# An antibody Fv against a Hymenobacter DUF4325 protein

The starting design is an antibody Fv modelled against a DUF4325 domain-containing protein from Hymenobacter. Its heavy chain (HC) lies against a helical surface of the target, while its light chain (LC) reaches a neighboring strand and loop.

Target sequence: MNTTVSNGPVLQLFDIVDNTLTNTDGLKLFLALRHALEGQDAPVTLFLLNLTAFSSSFLNSSFGALYEQQGPGLMKRIRLTNYKPTQLQELKNYLSDVAKHSKAE

Starting design: VH: QVQLQQSGPRLVRPSQTLSLTCAISGDSSSGDLSPLSWIRQSPSRGLEWLGRTYFIFPGDNDYAVSVKSRITVNPDTSRNQFTLQLNSVTPEDTALYYCARGGDPFVRSYFDYWGQGTLVTVSS VL: QSALTQPASVSGSPGQSITISCTGTSSDVGRYGYFTWYQQHPDKAPKVLLYYSSQRLSGVSSRFSGSKSGNTASLTISGLQAEDQADYHCSSLTGNGPPVFGGGTKLTVL

Modelled complex:
Amino acid sequence: MNTTVSNGPVLQLFDIVDNTLTNTDGLKLFLALRHALEGQDAPVTLFLLNLTAFSSSFLNSSFGALYEQQGPGLMKRIRLTNYKPTQLQELKNYLSDVAKHSKAE
Amino acid sequence: QVQLQQSGPRLVRPSQTLSLTCAISGDSSSGDLSPLSWIRQSPSRGLEWLGRTYFIFPGDNDYAVSVKSRITVNPDTSRNQFTLQLNSVTPEDTALYYCARGGDPFVRSYFDYWGQGTLVTVSS
Amino acid sequence: QSALTQPASVSGSPGQSITISCTGTSSDVGRYGYFTWYQQHPDKAPKVLLYYSSQRLSGVSSRFSGSKSGNTASLTISGLQAEDQADYHCSSLTGNGPPVFGGGTKLTVL
Repeated sequence: MNTTVSNGPVLQLFDIVDNTLTNTDGLKLFLALRHALEGQDAPVTLFLLNLTAFSSSFLNSSFGALYEQQGPGLMKRIRLTNYKPTQLQELKNYLSDVAKHSKAE
Repeated sequence: QVQLQQSGPRLVRPSQTLSLTCAISGDSSSGDLSPLSWIRQSPSRGLEWLGRTYFIFPGDNDYAVSVKSRITVNPDTSRNQFTLQLNSVTPEDTALYYCARGGDPFVRSYFDYWGQGTLVTVSS
Repeated sequence: QSALTQPASVSGSPGQSITISCTGTSSDVGRYGYFTWYQQHPDKAPKVLLYYSSQRLSGVSSRFSGSKSGNTASLTISGLQAEDQADYHCSSLTGNGPPVFGGGTKLTVL
């Protein structure tokens, strides 16, 4: 159990989105993360508690869109926590895929 | 800085529609992303969340199960206002009604800004 | 019967510490998260003290602190003062649904 006090903003995914299935909920997360990242350099901590598998629609409109805007440095600015191992692996796989496509282009 | 100002009738007869308006002033550039909610308070039920909308997603509404069949919450972006309509009221709908706005974008677990409250009585 | 249970009243003397509890009555309330605490003085709207169970909103005194264990949140007020006399409400999200509120606790400062 890793509970660390952060200097930066704290977001709870469950508090921002209704689910992890739709473009609309993905856009909500994208906008909330962008807002939290603006005007400061501290990492944003995102708590993932109790949400299930992520759809591609959700991921594309949230983390995918944010990666396109922020570039490869994004991963140093967002700290994911309070997750299930399968959630973390799913997100890691997705973000690795996004990074590969960004390099190819 | 951000202020929520309520208006609407204080007395409504049973079976009629309760309508309230909340006007927002002094809002920041991110205010369009915050949930816009109605909450009521009575001695018997305490605080009760009723429903919400968004200026940015006007069709993305959510309502409490207890009132879902009778409630509509509508944003009015041009006037920076949002409204409550509660149909077919009974004396059990007598309460102090508040409008409230969420803090950060899409955060729905707490409400930083509240209107002044409108005590609505449902009585013959 | 609220989905969140709070004591109806608590009391304390100036300078004491008091704790108000808030417990989810079903597995769907409180298990997903975090609790919000509001203070409400007579004829005023509620004011957020704590969100995400323990985070103080900007401008809130450090005398207010919060914790969570399982389905139960606790609000602790240290160094009790006369102006702390108010109603205190907890709230939490229901599963994948909207916020619900506890029945409220009347704090009397003797």

Residues are numbered sequentially along each chain, not by an antibody scheme. Binder residues carry an HC or LC label, and unlabelled residues belong to the target. All structures and changes in binding are computational predictions, untested by experiment.

In CDR-H3, HC Pro105 rests on Ala32 and His35, and HC Phe106 lies against Ile16, Lys28 and Leu31. HC Arg108 hydrogen-bonds to the target backbone and forms a salt bridge with Asp18, while HC Ser109 bonds to Asp15. From CDR-H2, HC Asp60 pairs with Lys28. LC Tyr32, LC Tyr34 and LC Tyr52 together cover the surface around Gln12, Phe14 and Asp15. This design is the first lead, and each mutant is built on and compared with the current lead.

## 1. HC S109P and LC Q55N

Predicted affinity falls sharply with HC S109P and LC Q55N. HC Ser109 bonds to Asp15 through both backbone and side chain, whereas proline has neither an amide hydrogen nor a hydroxyl to offer. The mutant cannot be placed reliably on the target. Because LC Gln55 makes no persistent contact, the proline is the likelier cause.

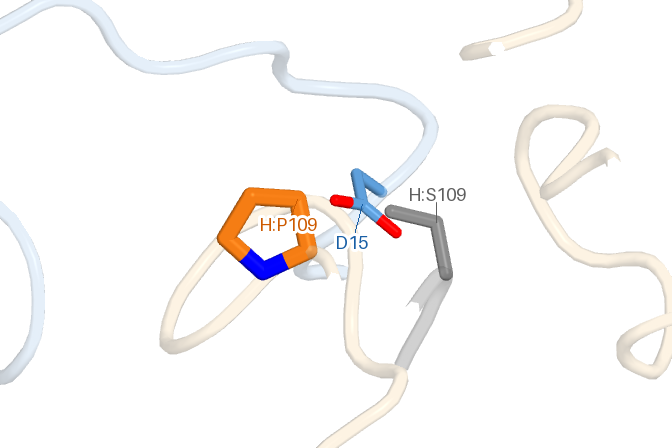
HC S109P near Asp15, overlaid on the lead's pose, with the old side chain gray, the new one orange and target residues blue. Throughout, dashed lines are the polar contacts of just the one model drawn; the discussion ignores those that don't recur across predictions.

## 2. HC G31L/D104R and LC S53V/P98I

With HC G31L/D104R and LC S53V/P98I, the modelled interface improves greatly. HC Asp104 only grazes His35, but the longer arginine reaches Pro9 and packs against it. Elsewhere, HC Val107 gains contact with Ile16, and LC Tyr32 loses its packing against Phe14.

The other three substituted positions make no lasting contact before or after. Arginine is thus the most visible explanation, although its share is not isolated. All four substitutions are carried forward in the new lead.

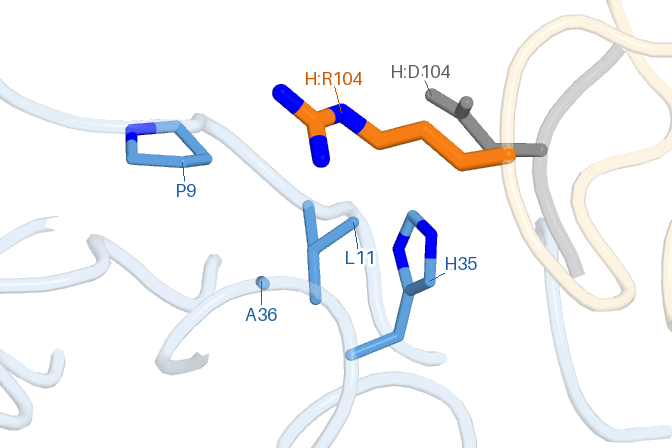
HC D104R with target residues Pro9, Leu11, His35 and Ala36.

## 3. HC S109G and LC G33S

HC S109G with LC G33S is computed to be strongly unfavorable. HC Gly109 keeps the backbone bond to Asp15 but lacks the hydroxyl bond. HC Arg108 also loses a backbone bond to Asp15, though it now packs there, and HC Arg104 leaves Pro9. LC Ser33 preserves the backbone bond that glycine makes to Gln12, so the thinner network around Asp15 is the more plausible cause.

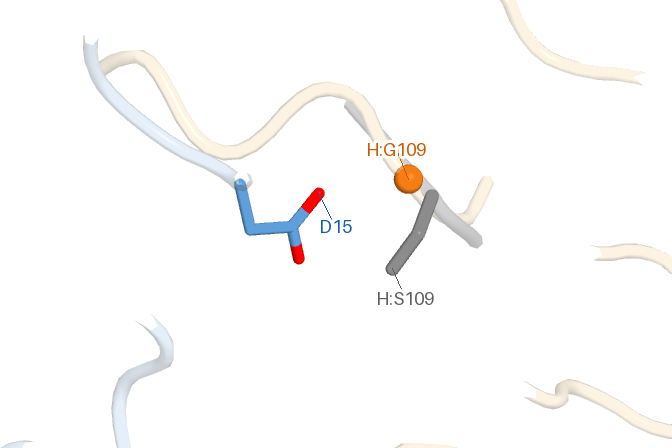
HC S109G beside target Asp15.

## 4. HC R104F/F106Y and LC Y34H

The modelled interaction gets much weaker with HC R104F/F106Y and LC Y34H. HC Phe104 lies on His35 instead of Pro9. HC Tyr106 keeps the phenylalanine's partners and adds Ala32, but brings a hydroxyl to a largely nonpolar patch. LC His34 retains Gln12 and Phe14 while giving up Asp15.

Packing is also lost at Val10, Leu11 and between HC Val107 and Ile16, and HC Asp62 approaches the like-charged Asp18. New contacts with Thr24 and Phe14 apparently do not compensate.

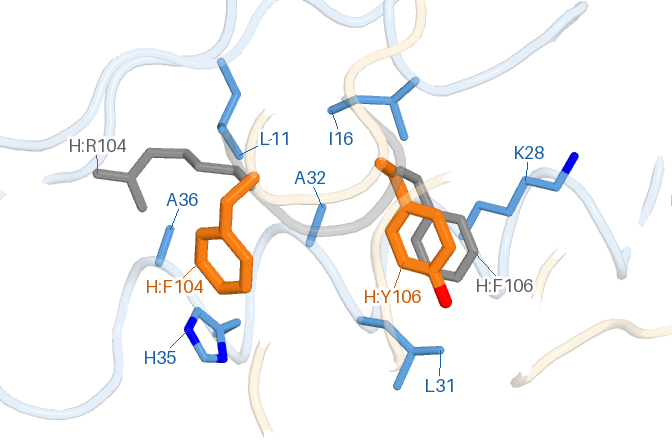
HC R104F/F106Y among Leu11, Ile16, Lys28, Leu31, Ala32, His35 and Ala36.

## 5. HC S109Y and LC Y34E/Y52R

Combining HC S109Y with LC Y34E/Y52R greatly decreases predicted affinity. In the current lead, LC Tyr34 covers Gln12, Phe14 and Asp15, while LC Tyr52 lies along the Val10 to Gln12 strand and bonds to the Gln12 backbone and Asp15. The mutant replaces both rings with charges and enlarges the serine position. No dependable pose emerges, perhaps because Asp15 is disturbed from several sides.

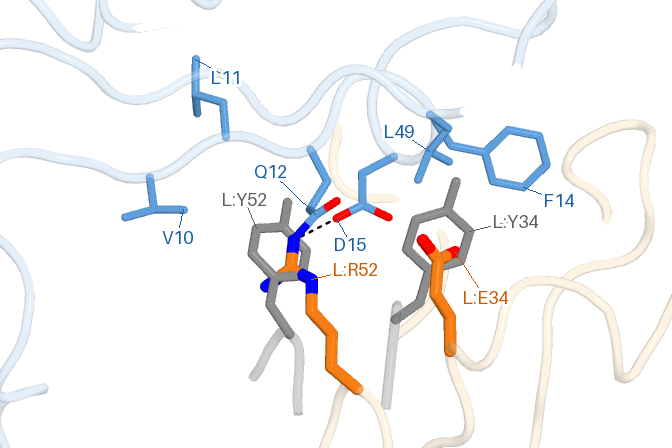
LC Y34E/Y52R with Val10, Leu11, Gln12, Phe14, Asp15 and Leu49.

## 6. HC P105S/V107Y/R108N and LC G33F

The modelled interface deteriorates severely with HC P105S/V107Y/R108N and LC G33F. The proline against Ala32 and His35, the valine against Ile16 and the glycine bonded to Gln12 are all replaced. Asparagine is also neutral and probably too short to reproduce the bonds of HC Arg108. The mutant's placement is uncertain, so these possible costs cannot be separated.

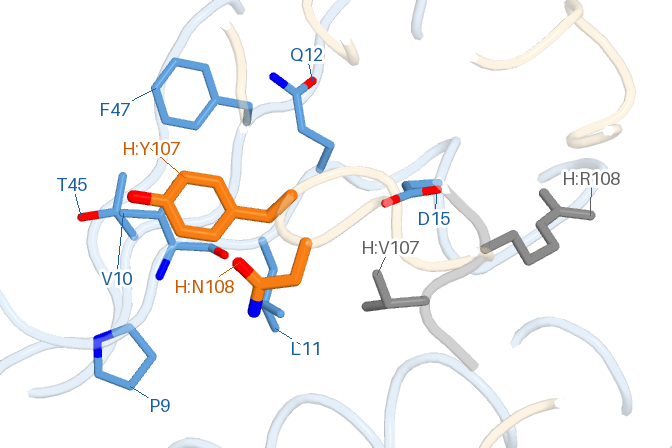
HC V107Y/R108N superimposed on the lead's pose, near Pro9 to Gln12, Asp15, Thr45 and Phe47.

## 7. HC P105F/S109P

HC P105F/S109P makes predicted affinity fall steeply. A large ring replaces the compact proline against Ala32 and His35, and the serine's hydrogen-bond donors to Asp15 disappear again. Removing one proline and adding another may also reshape CDR-H3, although there is no trustworthy bound structure to show this.

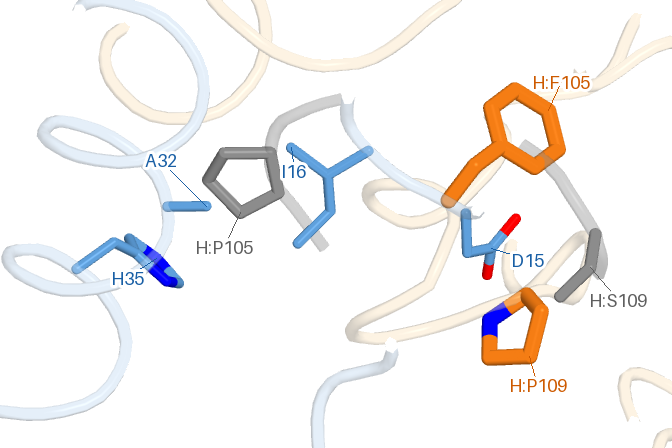
HC P105F/S109P laid onto the lead's pose, with Asp15, Ile16, Ala32 and His35.

## 8. HC R104L/S109D

The pair HC R104L/S109D is computed to be highly unfavorable. Leucine shortens the side chain that reaches Pro9, and aspartate puts a carboxylate where serine donates a hydrogen bond to Asp15. Repulsion between the two acids is a reasonable inference, but the new contacts are unresolved.

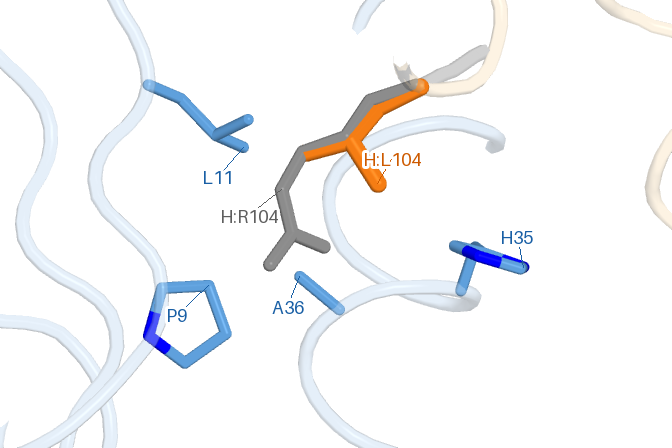
HC R104L near Pro9, Leu11, His35 and Ala36.

## 9. HC V107I and LC Y51L/Y52K/Q55F

Predicted affinity decreases markedly for HC V107I with LC Y51L/Y52K/Q55F, and no convincing pose is found. Isoleucine is a conservative replacement for the valine on Ile16. LC Gln55 and the framework residue LC Tyr51 merely brush Val10. Suspicion therefore falls mainly on LC Y52K: lysine could complement the charge of Asp15, but it lacks the flat surface that tyrosine lays along the strand.

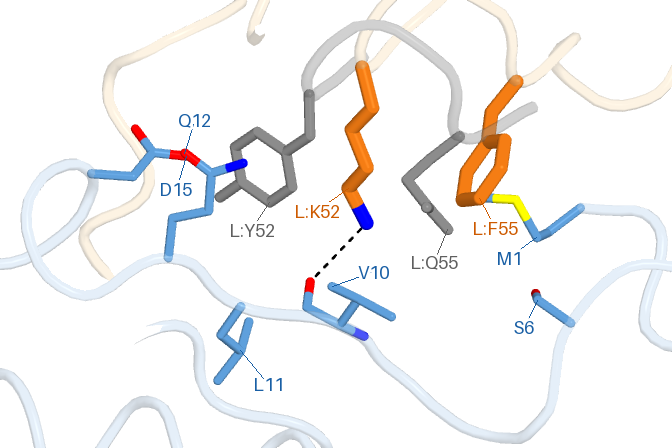
LC Y52K/Q55F with Met1, Ser6, Val10, Leu11, Gln12 and Asp15.

## 10. HC D60Q/R108L

With HC D60Q/R108L, the modelled interaction gets far weaker. Neutral side chains cannot keep the salt bridges from HC Asp60 to Lys28 and from HC Arg108 to Asp18. Leucine also lacks the guanidinium group that bonds to the backbone of Phe14, Asp15 and Val17. Either loss could contribute to the poorly defined complex.

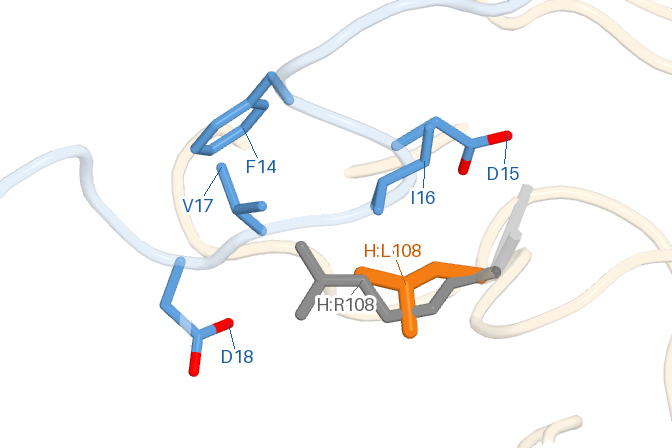
HC R108L beside the target segment Phe14 to Asp18.

## 11. HC R104I/R108Y/S109G

HC R104I/R108Y/S109G causes the modelled interface to deteriorate greatly. The mutant removes the arginines that reach Pro9 and Asp18, together with the hydroxyl directed at Asp15, and has no well-defined binding mode. A neutral tyrosine is probably a poor substitute for a cation that can bond to several acceptors at once.

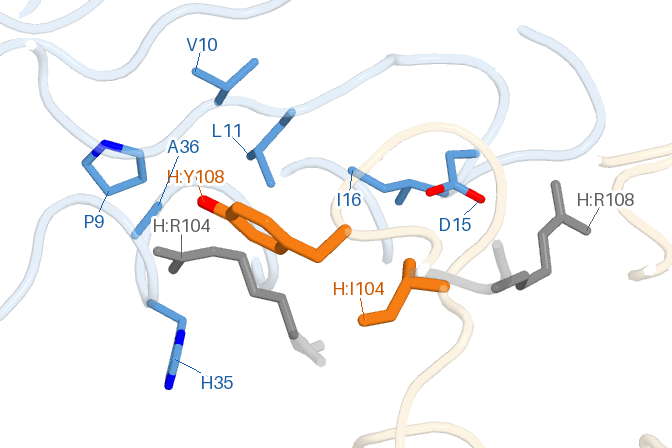
HC R104I/R108Y overlaid on the lead's pose, with Pro9 to Leu11, Asp15, Ile16, His35 and Ala36.

## 12. HC F57E/F106D/S109Y and LC Y52D

A large fall in predicted affinity follows HC F57E/F106D/S109Y with LC Y52D. Acids replace the rings of HC Phe57 on Lys28, HC Phe106 on the helical patch and LC Tyr52 on the strand, and the serine at Asp15 is lost too. The resulting pose is unreliable. Burying a carboxylate near Ile16 and Leu31, or placing one beside Asp15, would be expected to be costly.

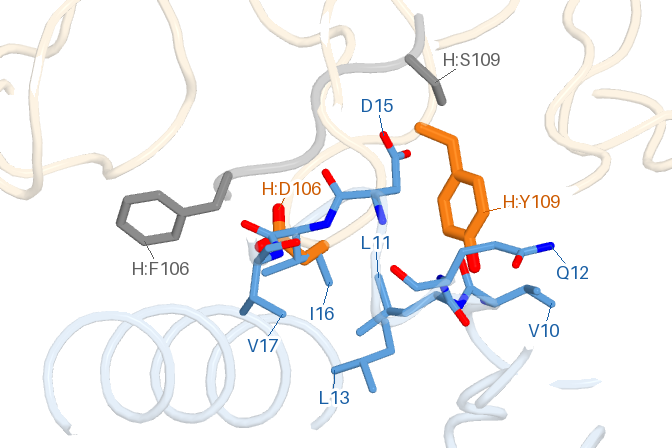
HC F106D/S109Y superimposed on the lead's pose, beside Val10 to Val17.

## 13. HC F57P/D60E/S109K and LC Y34F

HC F57P/D60E/S109K with LC Y34F is computed to be very unfavorable. At Lys28, the ring of HC Phe57 is removed and the salt-bridging acid is lengthened. LC Phe34 keeps its ring but lacks the hydroxyl. Although HC Lys109 is opposite in charge to Asp15, it may be too long to copy serine's close bonding. Without a secure pose, no single substitution can be blamed.

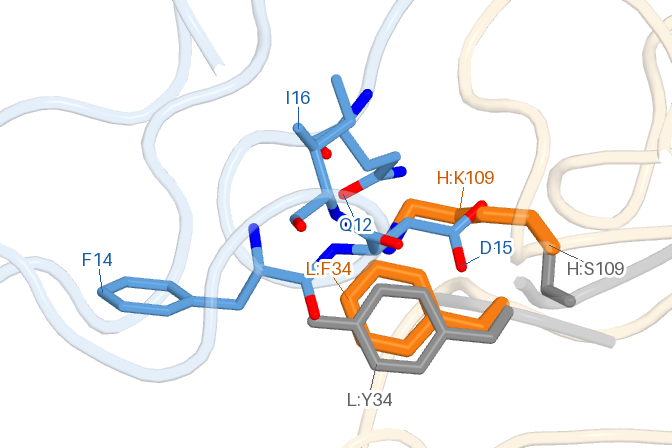
HC S109K and LC Y34F laid onto the lead's pose, with Gln12, Phe14, Asp15 and Ile16.

## 14. LC G33S/Y34T

Predicted affinity rises with LC G33S/Y34T. LC Ser33 maintains the backbone bond to Gln12. The smaller LC Thr34 keeps Phe14 but releases Gln12 and Asp15. Meanwhile, LC Tyr32 and LC Leu93 gain packing against Phe14, and HC Arg108 against Asp15, which may offset the missing ring.

This mutant becomes the current lead. Its tolerance of LC G33S also supports the view that HC S109G is the damaging substitution in mutant 3.

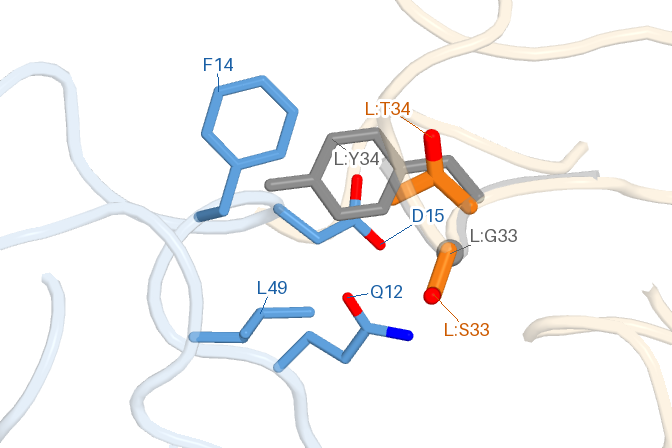
LC G33S/Y34T with Gln12, Phe14, Asp15 and Leu49.

## 15. HC D32R/I56K and LC T34Y

The modelled interaction gets stronger with HC D32R/I56K and LC T34Y. The restored tyrosine again spans Gln12, Phe14 and Asp15, while the packing of HC Arg108 against Asp15 and of LC Leu93 against Phe14 is lost.

Neither HC position touches the target consistently before or after. Their added positive charge might suit the acidic Asp15 and Asp18 at a distance, but the contacts do not explain the gain or establish that tyrosine outperforms threonine. All three substitutions pass into the lead.

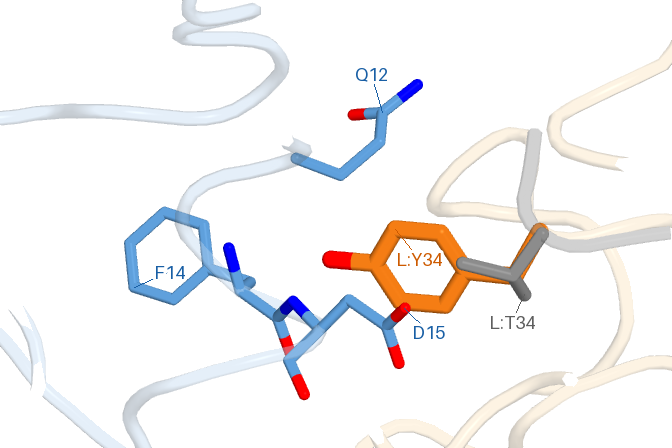
LC T34Y beside Gln12, Phe14 and Asp15.

## 16. HC S30G and LC S33D/L93K

With HC S30G and LC S33D/L93K, predicted affinity decreases sharply. In the current lead, HC Ser30 touches His35, LC Ser33 skims Gln12 and Leu49, and LC Leu93 rests against Asp15. The mutant removes the first side chain and makes the others charged. Lost packing and the cost of desolvating these charges are possible causes, but its pose is too uncertain to tell.

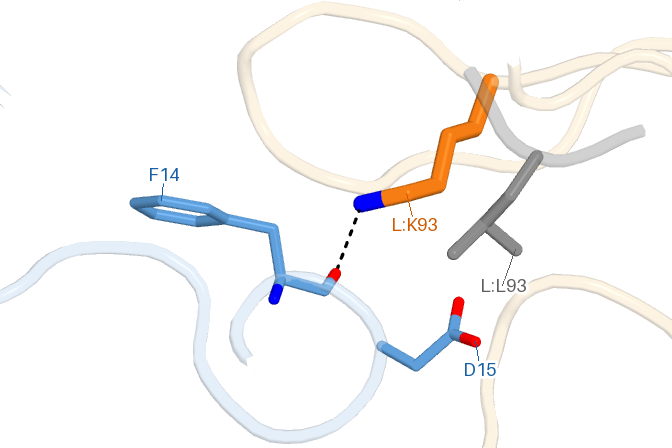
LC L93K near Phe14 and Asp15.

## The resulting design

Mutant 15 is the best design overall, with a confidently modelled interface and much higher predicted affinity than the start. It carries HC G31L/D32R/I56K/D104R and LC G33S/S53V/P98I.

Final sequences: VH: QVQLQQSGPRLVRPSQTLSLTCAISGDSSSLRLSPLSWIRQSPSRGLEWLGRTYFKFPGDNDYAVSVKSRITVNPDTSRNQFTLQLNSVTPEDTALYYCARGGRPFVRSYFDYWGQGTLVTVSS VL: QSALTQPASVSGSPGQSITISCTGTSSDVGRYSYFTWYQQHPDKAPKVLLYYVSQRLSGVSSRFSGSKSGNTASLTISGLQAEDQADYHCSSLTGNGIPVFGGGTKLTVL

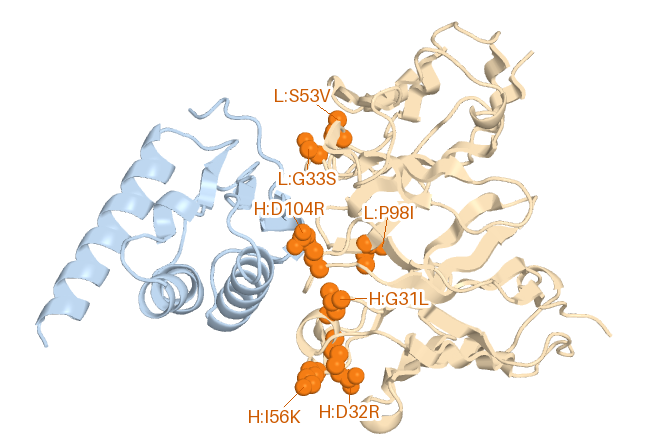
The final complex, with the target pale blue, the binder pale orange and side chains that differ from the start as orange spheres.

## What this target wants from a binder

The predictions favor a polar center built around Asp15. HC position 109 is best served by serine, which is small and donates bonds from both backbone and hydroxyl. HC position 108 suits arginine, which engages the target backbone and Asp18. Every mutant replacing either is computed to be far worse, although each also carries other substitutions.

Around this center, the models favor nonpolar packing on the helices: HC Pro105 against Ala32 and His35, HC Phe106 against Ile16, Lys28 and Leu31, and HC Val107 against Ile16. Lys28 takes both a ring at HC 57 and an acid at HC 60. Tyrosine at LC 52 covers the strand, and arginine at HC 104 extends the interface to Pro9. LC 34 is more permissive, with either tyrosine or threonine meeting Phe14 in improved designs.

The predictions argue against replacing the interface's aromatic rings with charges, removing its salt bridges, or putting proline, glycine, bulk or charge at HC 109. They favor changes around the rim that leave the hydrogen bonds to Asp15 intact.